Client: The target is a DJ-1/PfpI domain-containing protein from Bacillota.

Target sequence: MNRMARVAVLMAEGYEEGETLTIVDLLRRAGIECHTFSFDNEFVKGMHNMYVQADKMFGKEVQEYDMIVLPGGRPGGANLRNNPDVIALLQYFNEHHKYIAAMCSGTIALAEAQVITGKKVTGYTGYAEKLVDGEFVDDVVVFDQNIVTSQGPATPYPFAFKIMEVFQQDVTEMKERLMYNFAGGK

Starting binder: RYSLIDPNDDDSGEQREFAVFVLRRALETVNSPDPRTRRLGRIYLRVLKGASPAQIARALAIVEAEDAAR

Consultant: Every structure and outcome here is a prediction, with no binding measurements behind it.

Client: What happens if the binder takes Arg1 to Pro, Asp9 to Tyr and Glu17 to Leu?

Consultant: That variant comes out behind in the prediction. Tyr9 rests against target Lys60 but lacks aspartate's salt bridge, and Leu17 cannot keep the hydrogen bond to target His96. Either loss could matter; position 1 makes no lasting contact either way.

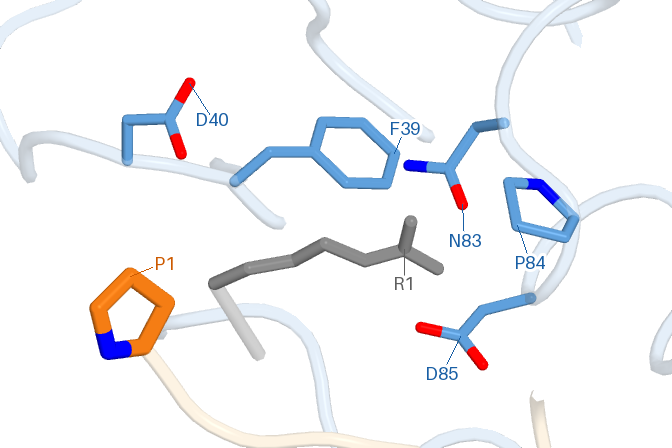
Arg1 to Pro near target Phe39, Asp40 and Asp85, with the old side chain gray, the new one orange and target residues blue. Dashes in these pictures mark polar contacts in a single prediction; only those that persist from model to model count as bonds in the text.

Client: And Tyr44 to Val alone?

Consultant: Predicted affinity decreases sharply, with no reliable placement for the binder. From helix 2, Tyr44 lies against target Ala88 and Gln91 and hydrogen-bonds to the latter. Valine is probably too short to fill that space.

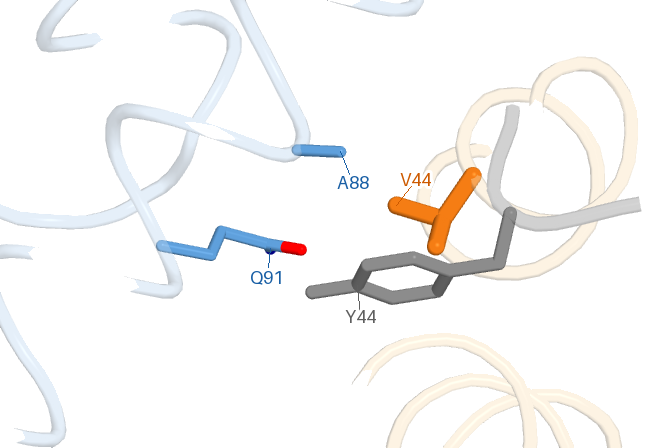
Tyr44 to Val beside target Ala88 and Gln91.

Client: What about Ala19 to Val, Val20 to Ala and Arg46 to Glu?

Consultant: These are expected to enhance affinity and become the baseline, the design to beat. Positions 19 and 20 have no steady hold on the target, and Glu46 meets target Pro84 as arginine does. Binder Glu17 newly leans on target Tyr92, but no single swap can be credited.

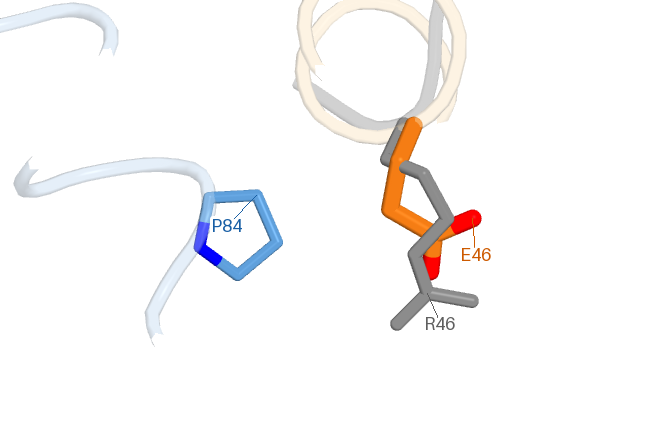
Arg46 to Glu beside target Pro84.

Client: Glu14 to Ile, Phe18 to Arg and Arg36 to Lys?

Consultant: Together they are predicted to weaken binding greatly, leaving no trustworthy pose. In the baseline, Glu14 grazes target Gln63, Phe18 covers target Gln63 and Tyr92, and Arg36 engages target Gln114 and Asp133. Putting a charge in Phe18's place may be costly, though the swaps are inseparable here.

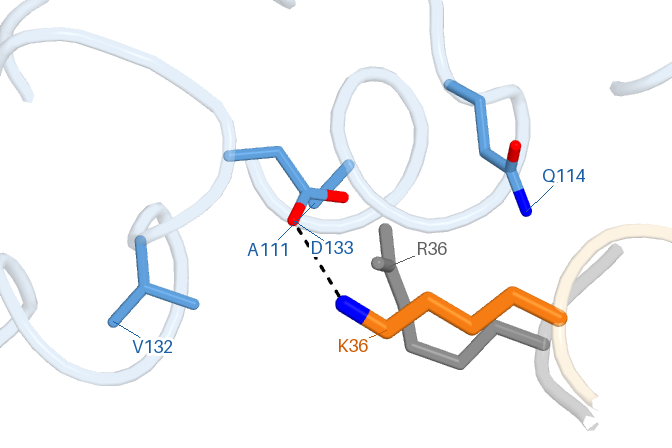
Arg36 to Lys near target Ala111, Gln114, Val132 and Asp133.

Client: How does Gly50 to Ala fare?

Consultant: It comes out ahead in the prediction and joins the baseline. Neither residue makes steady target contact, so the interface offers no explanation. Alanine favors helices more than glycine does and may stabilize helix 2.

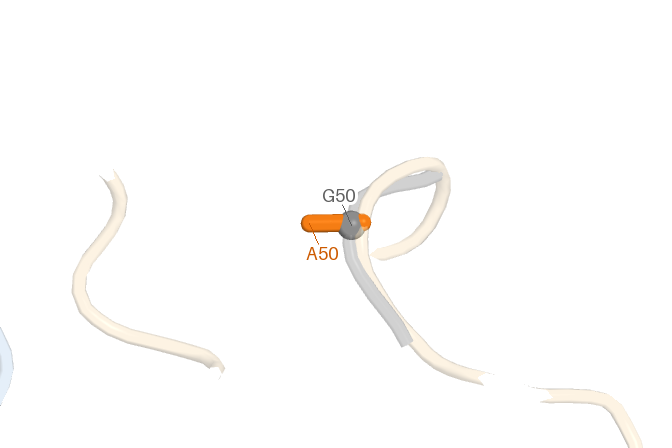
Gly50 to Ala, with no target residue close enough to draw.

Client: Thr37 to Lys?

Consultant: Predicted affinity is essentially unchanged, so the baseline stands. Both side chains only brush target Gln114, suggesting a tolerant edge position.

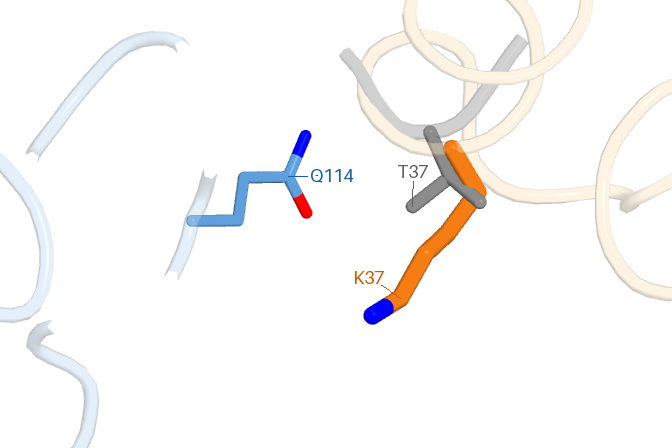
Thr37 to Lys beside target Gln114.

Client: What does Phe21 to Ile do?

Consultant: It comes out level in the prediction and is not kept. Isoleucine, on helix 1, still covers target Gln91, Tyr92 and Glu95, though it misses target His96. An aromatic ring seems dispensable here.

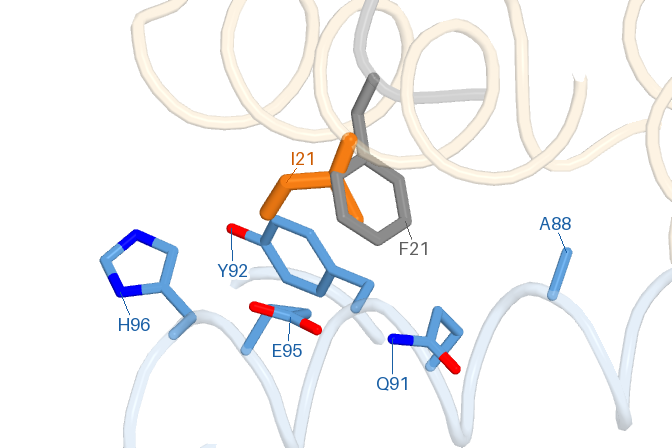
Phe21 to Ile facing target Gln91, Tyr92, Glu95 and His96.

Client: And Ser3 to Leu?

Consultant: It is expected neither to help nor to hurt, so serine stays. Both residues in this loop position merely skim target Gly59, Lys60 and Asp85, so the extra hydrophobic bulk apparently finds little to bury against.

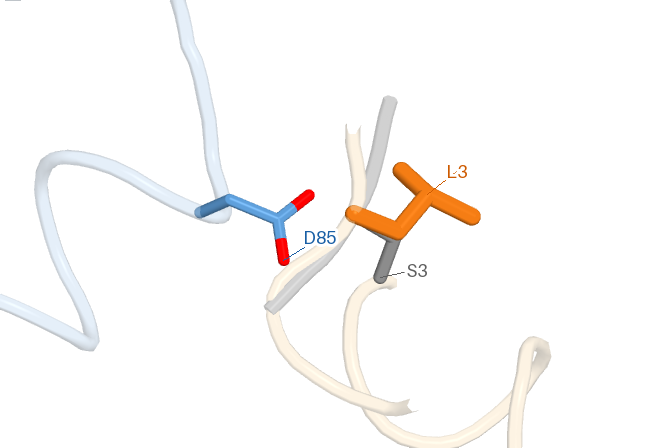
Ser3 to Leu near target Asp85.

Client: Take Phe21 to His, Arg39 to Asn and Tyr44 to Ile.

Consultant: This variant is expected to reduce affinity. His21 keeps most of the packing and hydrogen-bonds to target Tyr92's backbone. However, neutral Asn39 gives up the salt bridge to target Glu112, and Ile44 retains target Gln91 but loses Ala88, consistent with that position needing reach.

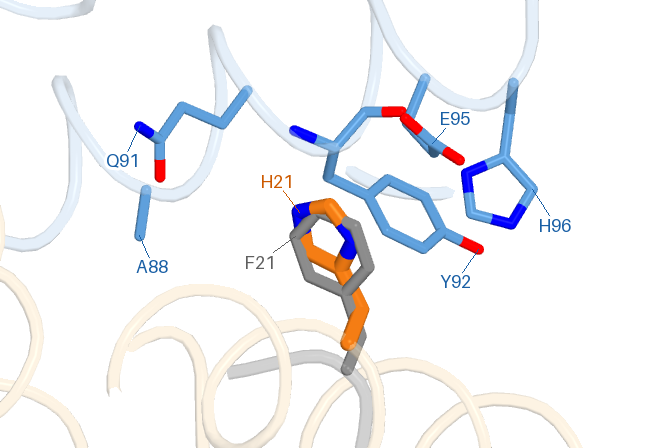
Phe21 to His facing target Gln91, Tyr92, Glu95 and His96.

Client: Glu14 to Ala, Glu17 to Met and Val47 to Ile?

Consultant: Predicted affinity decreases. Ala14 removes a negative charge near target Glu64, and Ile47 meets target Pro84 and Asp85 just as valine does. Met17 loses the hydrogen bond to target His96, making it the likeliest cause.

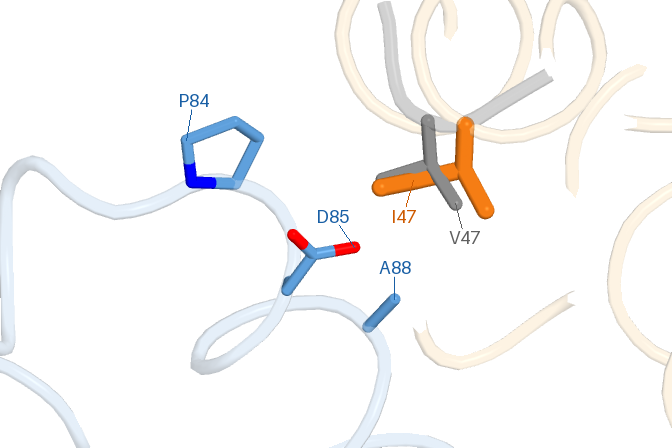
Val47 to Ile near target Pro84, Asp85 and Ala88.

Client: How about Arg1 to Asn, Leu40 to Asn and Glu46 to Trp?

Consultant: They come out far behind in the prediction. Asn1 hardly engages the target, and Trp46 still sits on target Pro84. Asn40 trades leucine's packing against target Ala113 and Gln114 for hydrogen bonds to target Gln91 and Gln114, which may poorly repay the lost hydrophobic contact.

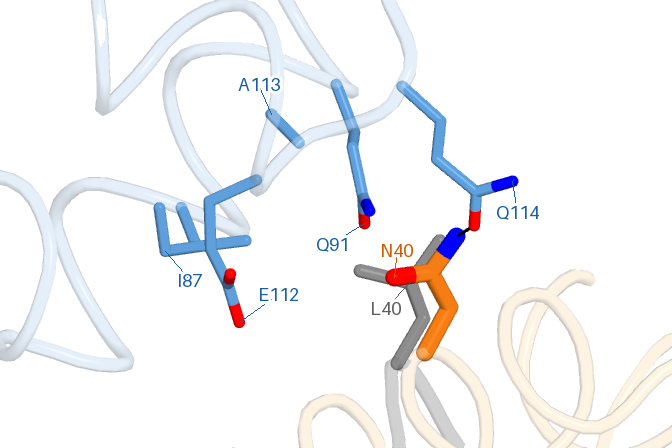
Leu40 to Asn among target Gln91, Ala113 and Gln114.

Client: Glu14 to Thr, Phe18 to Leu, Thr37 to Lys and Ile56 to Leu?

Consultant: This set is predicted to strengthen binding and becomes the baseline. Thr14 removes the like charge near target Glu64, packs against target Gln63 and forms a backbone hydrogen bond with it. Leu18 preserves contact with target Gln63 and Tyr92, while Leu56 stays off the interface. Lys37 now hydrogen-bonds to target Gln114, though alone it makes no predicted difference. Position 14 is a plausible but unproven source of the gain.

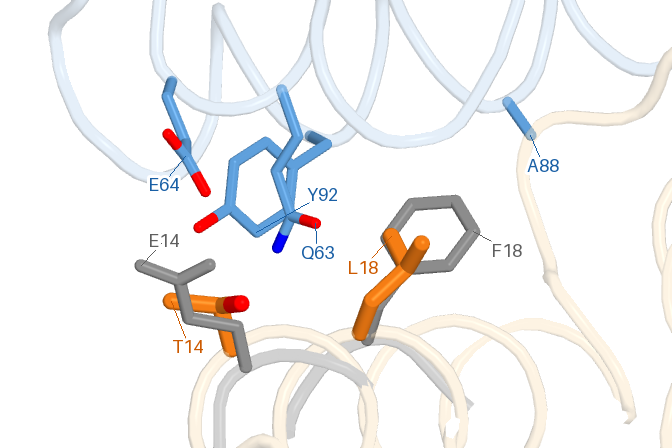
Phe18 to Leu and Glu14 to Thr near target Gln63, Glu64 and Tyr92.

Client: What of Asp6 to His, Gln15 to His, Leu18 to Glu and Ile43 to Phe?

Consultant: These are expected to hurt badly, and no dependable pose emerges. In the baseline, Asp6 pairs with target Lys60, Gln15 rests on that lysine, and Ile43 fits against target Pro84 and Ile87. Glu18 also replaces hydrophobic packing with a charge, so there are several suspects.

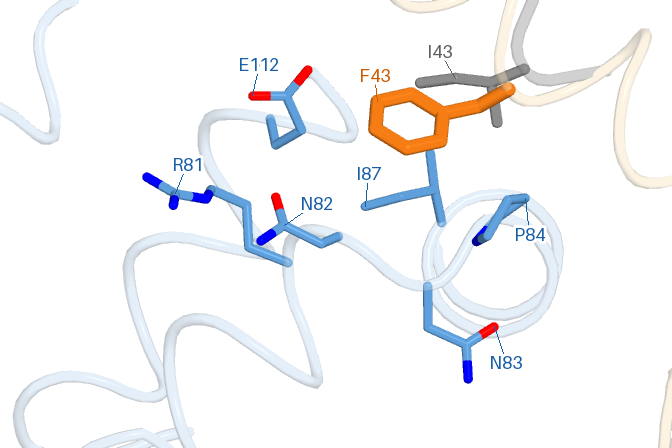
Ile43 to Phe near target Pro84 and Ile87.

Client: Glu17 to Ser, Arg36 to Lys, Leu40 to Ala and Tyr44 to Phe?

Consultant: Predicted affinity decreases steeply. Lys36 keeps the salt bridge to target Asp133 but loses arginine's contacts with target Ala111, Gln114 and Val132. The shorter Ser17 drops the hydrogen bonds to target Tyr92 and His96, and Ala40 scarcely reaches target Gln114. Phe44 preserves tyrosine's packing, so the other swaps look more responsible.

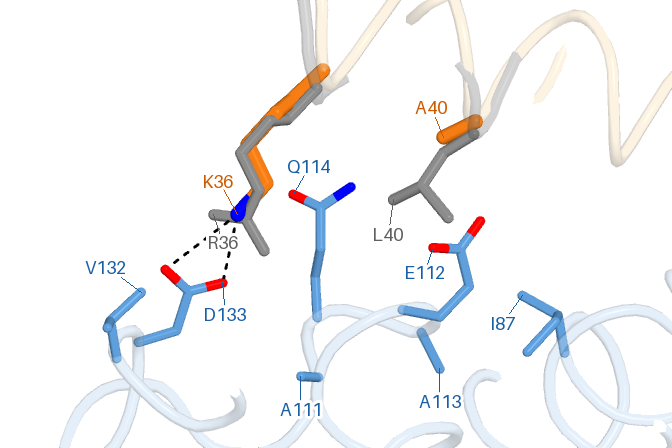
Arg36 to Lys and Leu40 to Ala near target Ala113, Gln114 and Asp133.

Client: Tyr2 to Leu, Ser3 to Ile and Glu17 to Gly?

Consultant: The combination is predicted to weaken binding. Leu2 keeps target Met57 and adds Phe39, while Ile3 remains peripheral. Gly17 abandons target Tyr92 and His96 and may also loosen helix 1.

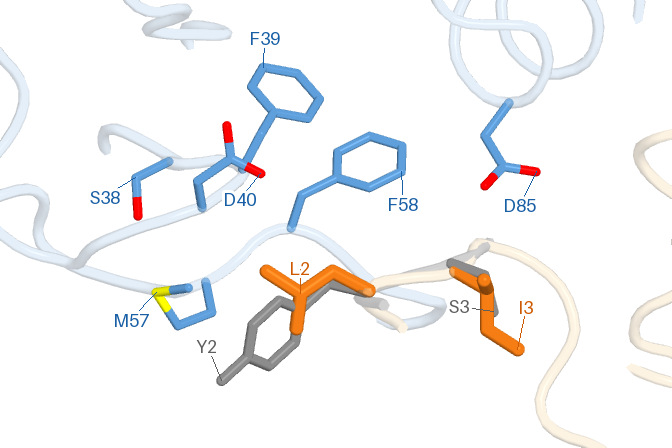
Tyr2 to Leu and Ser3 to Ile near target Phe39, Met57 and Asp85.

Client: Leu4 to Met, Glu17 to Arg and Leu18 to Glu?

Consultant: They are expected to reduce affinity severely, with the binder's placement left uncertain. Leu4 normally nestles among target Phe58, Asp85, Ala88 and Leu89. Methionine is a conservative replacement, so I suspect the charge reversal at 17 or the new charge at 18.

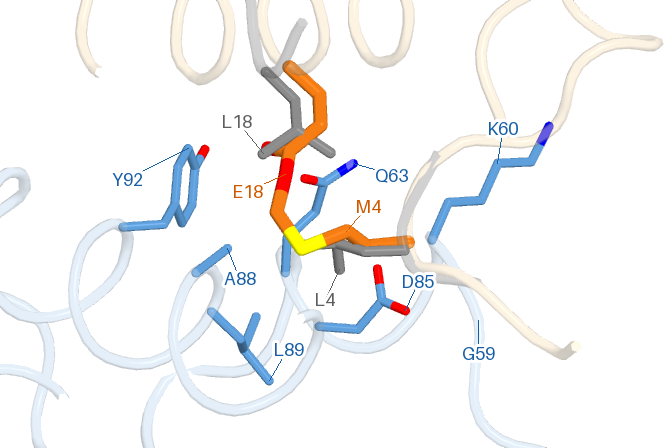
Leu4 to Met and Leu18 to Glu near target Gln63, Leu89 and Tyr92.

Client: Thr14 to Val by itself?

Consultant: Predicted affinity holds about steady, and threonine stays. The similarly shaped valine keeps the packing and backbone hydrogen bond with target Gln63 and also meets target Glu64. The hydroxyl therefore seems unnecessary.

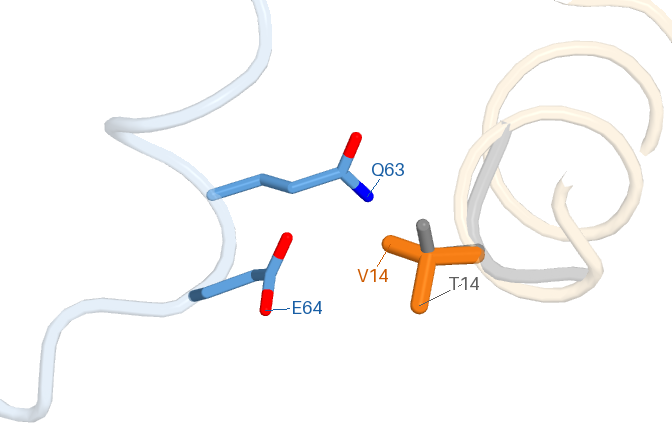
Thr14 to Val beside target Gln63 and Glu64.

Client: Leu4 to Asp, Asp6 to Ile and Leu18 to Trp?

Consultant: This variant comes out far behind in the prediction. Asp4 leaves the largely hydrophobic patch around target Phe58 and Leu89, and Ile6 loses the salt bridge to target Lys60. Trp18 spreads onto target Ala88 and Leu89, and binder Asp10 takes over from Asp9 at target Lys60, but these evidently do not compensate.

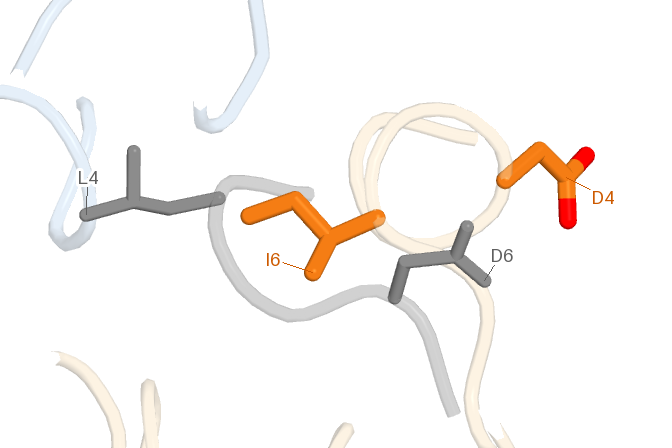
Leu4 to Asp and Asp6 to Ile, with the old binder laid onto the new pose and no target residue close enough to draw.

Client: Which design is best overall?

Consultant: The baseline carrying Thr14, Leu18, Val19, Ala20, Lys37, Glu46, Ala50 and Leu56. It comes out far ahead of the start in the prediction, with a confidently modelled interface.

Final binder: RYSLIDPNDDDSGTQRELVAFVLRRALETVNSPDPRKRRLGRIYLEVLKAASPAQLARALAIVEAEDAAR

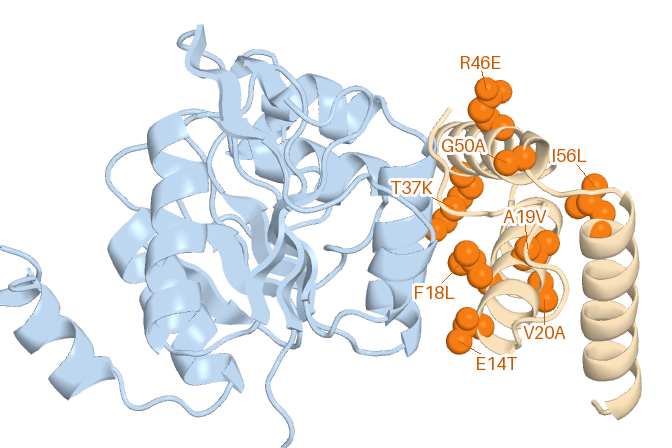
The final complex, with the target pale blue, the binder pale orange and side chains differing from the start as orange spheres.

Client: So what does this target want?

Consultant: The predictions favor hydrophobic side chains at binder positions 4, 18, 21, 40 and 43, and a large one such as tyrosine at 44, covering the target from Phe58 through Tyr92 to Ala113. Around these, they favor Asp6 and Asp9 facing target Lys60, Glu17 reaching target Tyr92 and His96, Arg36 at target Asp133, and Arg39 at target Glu112. Threonine or valine suits position 14, and alanine suits 50.

They argue against charges at 4 or 18, shrinking 40 or 44, and replacing Glu17 or Arg36. Only the warning about 44 rests on a lone swap; the others are inferred from combinations.